The target is serine acetyltransferase.

Target sequence: MNLNTLIEHWQSEVSNKKKRGSRTGLISNILKRIRKNNTLRYLFMFRLAQYFYSGNSFARCYAKRLERKLNLKYGVDISIDAQIGPGFRIGHLPGVVITGSVKIGRNFFIRQNTTIGIKTLGLDSYDLVIGDNVSIGANSCIIADTLNIGDNVTIGAMSFVNKDIPSGTTFYNPR

Starting minibinder sequence: DDLSESIRKAAKAAAALAKEMKKLFDSDDDDDDDDDEIDRIVKRLSRELTARGLDKKDRDGAVLFFIAALDA

All structures and binding outcomes described here were predicted by computation, and none was measured in an experiment.

The first variant changed the binder's Met21 to Phe, Ile38 to Thr and Asp39 to Val, and gave a large predicted loss. In the starting design, Met21 and Ile38 both lay against the target's Leu31, while its Lys32 touched Ile38 and formed a salt bridge with Asp39. The variant could not be placed reliably on the target. Removing a charge pair while reshaping a hydrophobic contact may have been responsible. The starting design remained the reference, the best design so far and the basis for further changes.

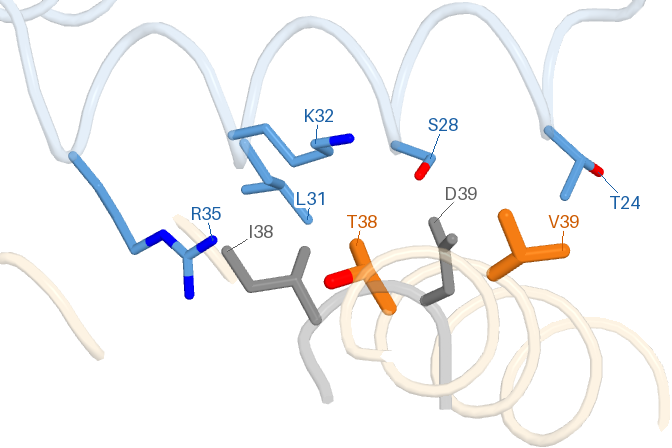
Ile38 to Thr and Asp39 to Val near the target's Leu31 and Lys32, with old side chains in gray, new ones in orange and target residues in blue. Dashes in these pictures mark polar contacts in a single prediction; only those that persist from model to model count as bonds in the text.

Changing Asp34 to Ala and Ser46 to Ala, both in the binder's second helix, made the modelled interaction much stronger. Ala34 still rested against the target's Arg35, and the salt bridge once made by Asp34 passed to the binder's Asp31. Position 46 only grazed the target's Thr24 before and after, while the binder's Leu64 gained contact with the target's Leu3. Alanine favors helices, so either change may have steadied this one, and losing Asp34 may also have eased repulsion within a long run of aspartates. This variant became the reference.

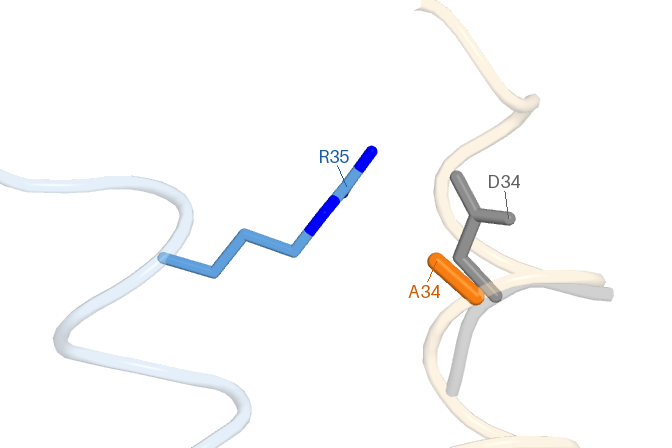
Asp34 to Ala beside the target's Arg35.

Asp35 to Ile with Ala46 to Gly was expected to hurt badly. The binder's Asp35 had lain along the target's Lys32 and paired with its Lys36, and the variant had no dependable bound arrangement. Isoleucine cannot balance a lysine's charge, and glycine tends to loosen a helix, so either change could have contributed.

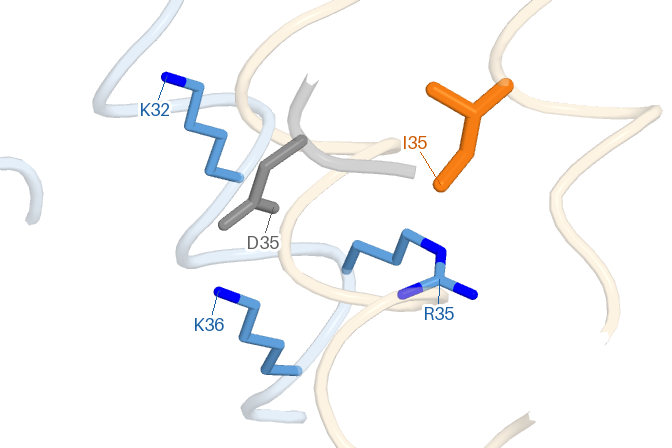
Asp35 to Ile near the target's Lys32, Arg35 and Lys36, with the variant overlaid on the reference's pose.

A variant combining Met21 to Val, Leu24 to Gln and Asp71 to Asn brought a large predicted loss. The shorter Val21 no longer reached the target's Leu31, and the binder's Phe25 lost that contact too. In the third helix, neutral Asn71 stayed against the target's Met45 but gave up the salt bridge and backbone hydrogen bond to its Lys69. Gln24 preserved a backbone hydrogen bond to the target's Arg35. The losses at these two sites probably outweighed a new contact between the binder's Val63 and the target's Ile27.

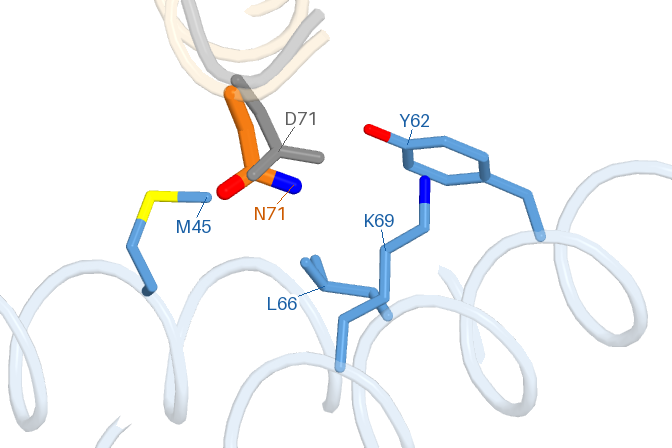
Asp71 to Asn among the target's Met45, Tyr62, Leu66 and Lys69.

With Leu24 to Glu and Asp60 to Val, the modelled interaction became far weaker. The binder's Asp60 had touched the target's Leu3 and formed a salt bridge with its Arg23, a pairing unavailable to valine. Glu24 also added negative charge near the binder's acidic loop. Both are possible causes, but the variant's position was too uncertain to reveal its contacts.

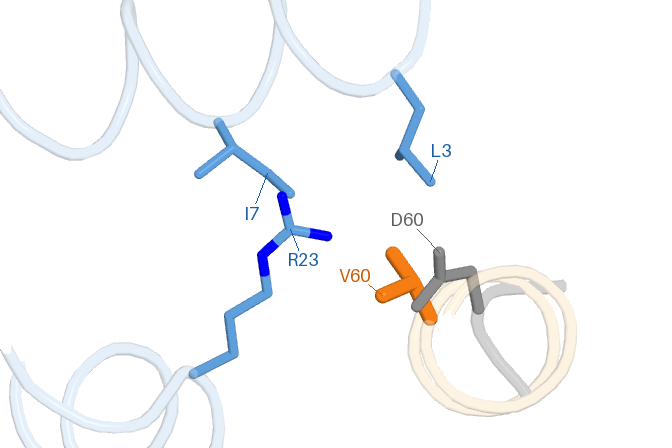
Asp60 to Val near the target's Leu3, Ile7 and Arg23.

Three changes along the second helix, Asp35 to His, Asp39 to Tyr and Val42 to Ala, produced a steep predicted loss. The aspartates had paired with the target's Lys36 and Lys32, and Val42 had nestled against its Thr24, Ile27 and Ser28. No trustworthy complex emerged, plausibly because the helix lost both charge attraction and a close-fitting side chain.

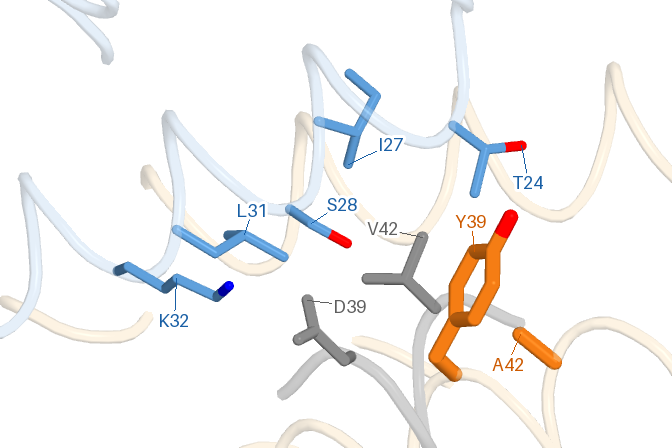
Val42 to Ala and Asp39 to Tyr near the target's Thr24, Ile27, Ser28 and Lys32, superimposed on the reference's pose.

Ser27 to Tyr together with Asp60 to Met was expected to hurt. In the binder's loop, Ser27 had brushed the target's Arg35, whereas Tyr27 found no lasting partner. Met60 lay against the target's Leu3 and Arg23 but could not form the salt bridge. The binder's Asp31 and Ala34 also lost their hold on the target's Arg35, and Asp31 left its Lys36. A new backbone hydrogen bond from the binder's Ala72 to the target's Lys73 apparently did not compensate.

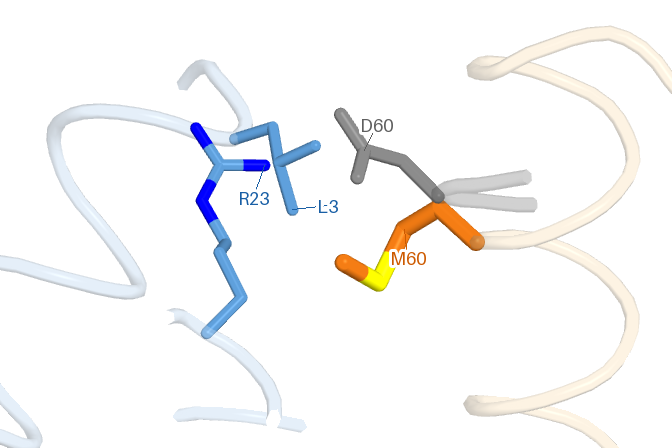
Asp60 to Met beside the target's Leu3 and Arg23.

Pairing Val42 to Asp with Leu64 to Met weakened the modelled interaction greatly. The first change put a charge where valine had met the target's Thr24, Ile27 and Ser28, and partly burying a carboxylate is usually costly. The second put a more flexible side chain where leucine had met the target's Leu3 and Tyr51. The variant lacked a reliable pose, and the two effects could not be separated.

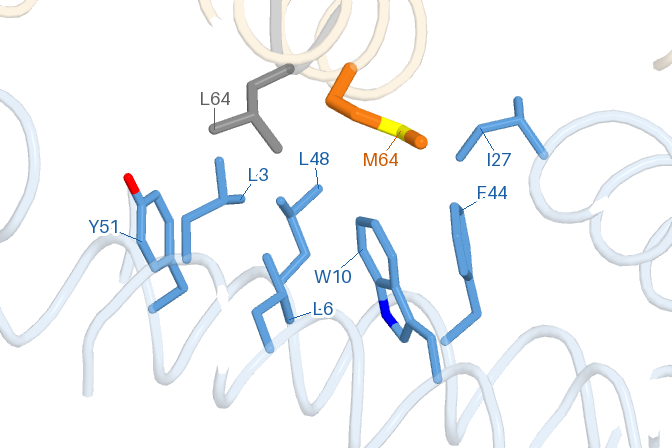
Leu64 to Met near the target's Leu3, Leu6, Leu48 and Tyr51, with the variant laid over the reference's pose.

Phe25 to Tyr, Ser27 to Asp and Lys56 to Glu together gave a predicted loss. Phe25, in the binder's first helix, had covered the target's Leu31, Ile34 and Arg35. Tyr25 kept the latter two contacts and reached the target's Arg41, but met Leu31 through a hydrogen bond to its backbone. Asp27 made no stable contact, and Glu56 removed a positive charge from beside the target's Arg23 while scarcely touching it. Several of these shifts looked favorable, so the contacts did not readily explain the outcome.

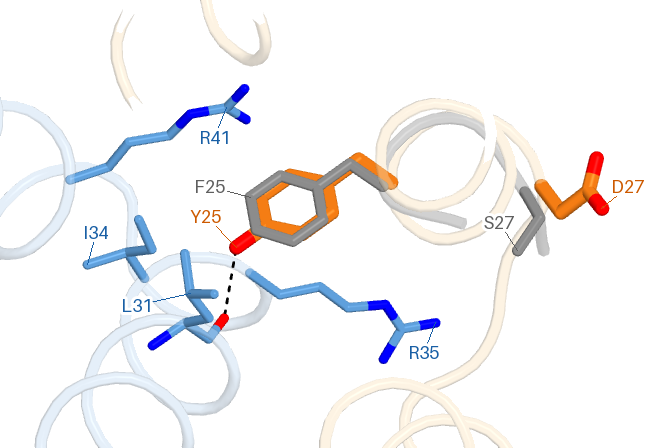
Phe25 to Tyr and Ser27 to Asp near the target's Leu31, Ile34, Arg35 and Arg41.

The combination of Ser27 to Asn, Asp31 to Arg and Asp60 to His was expected to hurt severely. Arg31 brought a like charge to the target's Arg35 in place of a salt bridge, and the binder's Ala34 lost contact with that arginine. His60 still touched the target's Leu3 but did not pair with its Arg23. Asn27 remained as marginal as serine had been, leaving the missing salt bridges as the likeliest explanation.

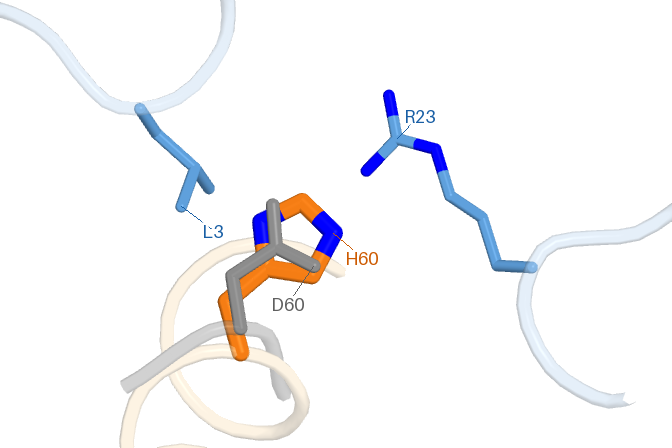
Asp60 to His beside the target's Leu3 and Arg23.

When Leu24 to Glu was combined with Asp35 to Tyr and Ile38 to Met, the predicted loss was large. The target's Lys36 was deprived of its salt bridge partner, and a flexible methionine replaced the branched isoleucine that had fitted against the target's Leu31 and Lys32. Either could have mattered, as could the added charge at position 24, but no clear binding geometry was available to inspect.

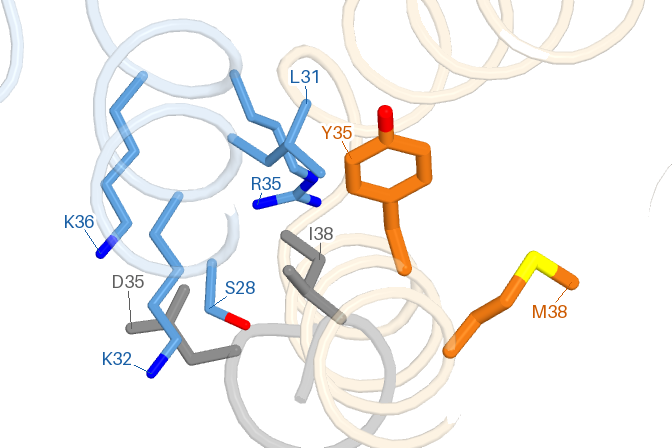
Ile38 to Met and Asp35 to Tyr near the target's Leu31, Lys32 and Lys36, overlaid on the reference's pose.

Met21 to Ile with Asp29 to Met yielded a predicted gain. Ile21 kept the contact with the target's Leu31 that the smaller valine had lost earlier. In the loop, Met29 retained the hydrogen bond to the target's Arg35, which ran through the backbone and so did not require aspartate. The binder's Val63 and Phe66 also settled against the target's Ile27 and Leu31, respectively. This broader hydrophobic contact may explain the gain, though neither change was tested alone. Both were carried forward in the new reference.

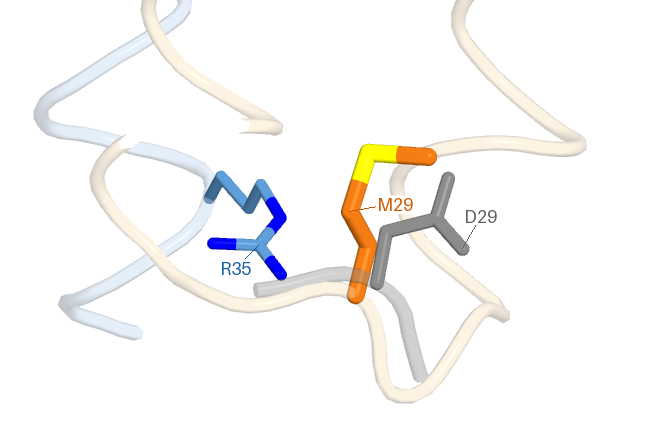
Asp29 to Met beside the target's Arg35.

Changing Ala34 to Asp and Val42 to Ile left the modelled interaction much weaker, with no well-defined placement on the target. Ala34 had rested on the target's Arg35, and restoring aspartate may have brought back repulsion within the binder's acidic stretch. Isoleucine is only one carbon larger than valine, but it may have crowded the target's Thr24, Ile27 and Ser28.

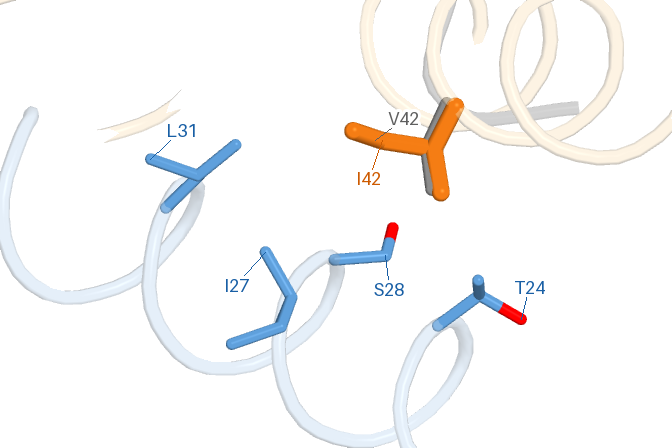
Val42 to Ile among the target's Thr24, Ile27, Ser28 and Leu31.

Asp35 to Leu and Asp60 to Ile led to a heavy predicted loss. These binder aspartates had formed salt bridges with the target's Lys36 and Arg23, which hydrocarbon side chains cannot do. The new contacts were uncertain, but the result agreed with earlier variants in suggesting that both positions needed their negative charge.

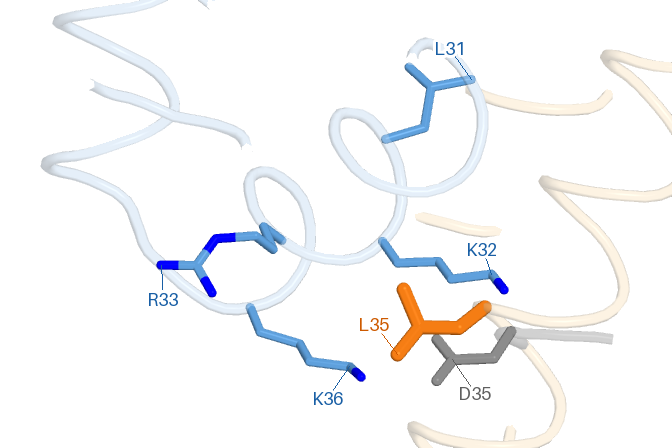
Asp35 to Leu near the target's Lys32, Arg33 and Lys36, superimposed on the reference's pose.

A variant carrying Val42 to Ser, Leu64 to Tyr and Asp71 to Tyr was expected to hurt a great deal. The small, polar Ser42 only skimmed the target's Thr24 and Ser28 and no longer met its Ile27. Tyr71 lost the salt bridge and backbone hydrogen bond to the target's Lys69 and hardly engaged its Met45. Tyr64 kept leucine's contacts and added a hydrogen bond to the target's Tyr51, so the damage more plausibly arose at the other two positions.

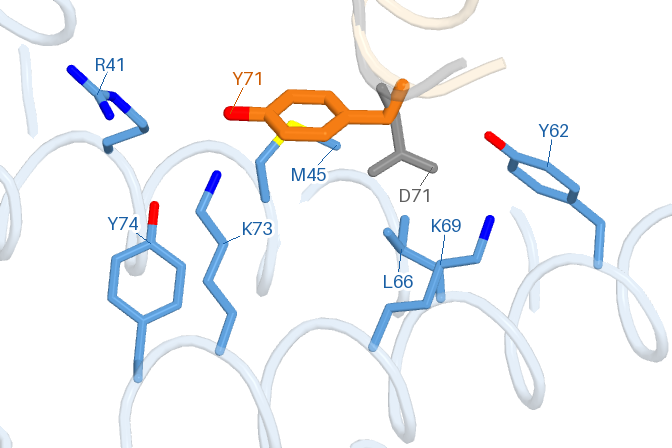
Asp71 to Tyr near the target's Met45, Tyr62, Lys69 and Lys73.

With Ala11 to Leu, Ala46 to Glu and Asp71 to Glu, the modelled interaction grew stronger. Glu46 lay against the target's Thr24 and hydrogen-bonded to it, where alanine had hardly reached. Glu71, one methylene longer than aspartate, kept contact with the target's Met45, added its Leu66 and Leu70, and moved the salt bridge from its Lys69 to its Lys73. The longer reach of the glutamates probably helped. Leu11, like the alanine before it, had no persistent target contact, although an effect on the binder's fold was possible. All three changes were kept.

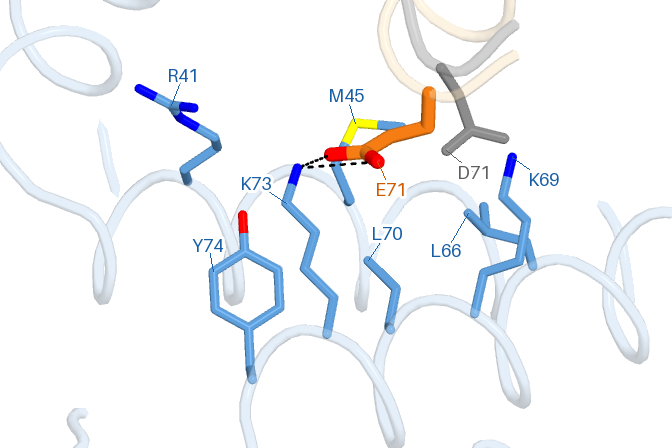
Asp71 to Glu among the target's Met45, Leu66, Lys69, Leu70 and Lys73.

That variant was the best overall, with a large predicted gain over the start. It differed from the starting design by Ala11 to Leu, Met21 to Ile, Asp29 to Met, Asp34 to Ala, Ser46 to Glu and Asp71 to Glu, and its interface was modelled with confidence.

Final sequence: DDLSESIRKALKAAAALAKEIKKLFDSDMDDDDADDEIDRIVKRLERELTARGLDKKDRDGAVLFFIAALEA

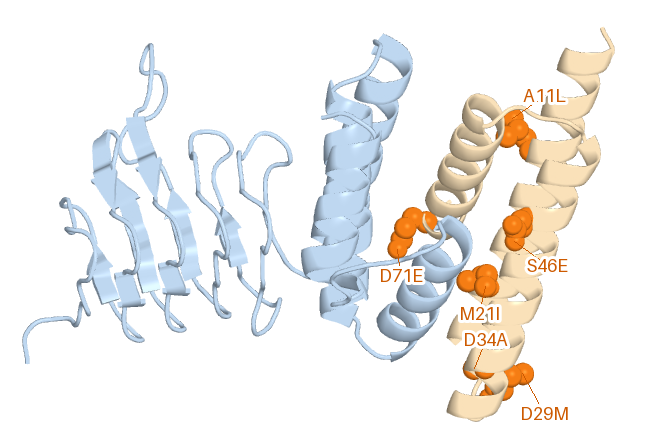
The whole final complex, with the target in pale blue, the binder in pale orange and side chains that differ from the start as orange spheres.

Against this target, the predictions favored a hydrophobic center bordered by acidic side chains. The binder's Ile21, Phe25, Ile38 and Phe66 gathered around the target's Leu31, and its Val42 and Val63 met the target's Ile27. On the third helix, Leu64 covered the target's Leu3 and Tyr51, Ile67 its Trp10, Phe44 and Leu48, and Ala68 its Tyr62.

Around that center, the favored design had aspartates at binder positions 31, 35, 39 and 60, paired with the target's Arg35, Lys36, Lys32 and Arg23, respectively. Alanine appeared to suit position 34, while glutamate offered a hydrogen bond at 46 and both charge and nonpolar contact at 71. Position 29 bonded through its backbone and tolerated losing its charge.

The predictions disfavored variants that removed the negative charge at binder positions 31, 35, 39, 60 or 71, shortened position 21 to valine, replaced Ile38 or put glycine in the second helix. Every variant that replaced Val42, whether with a smaller, larger, polar or charged residue, also showed a large predicted loss. Because changes always came in groups, the best-supported preferences were those that recurred most: aspartate at 35 and 60, and valine at 42.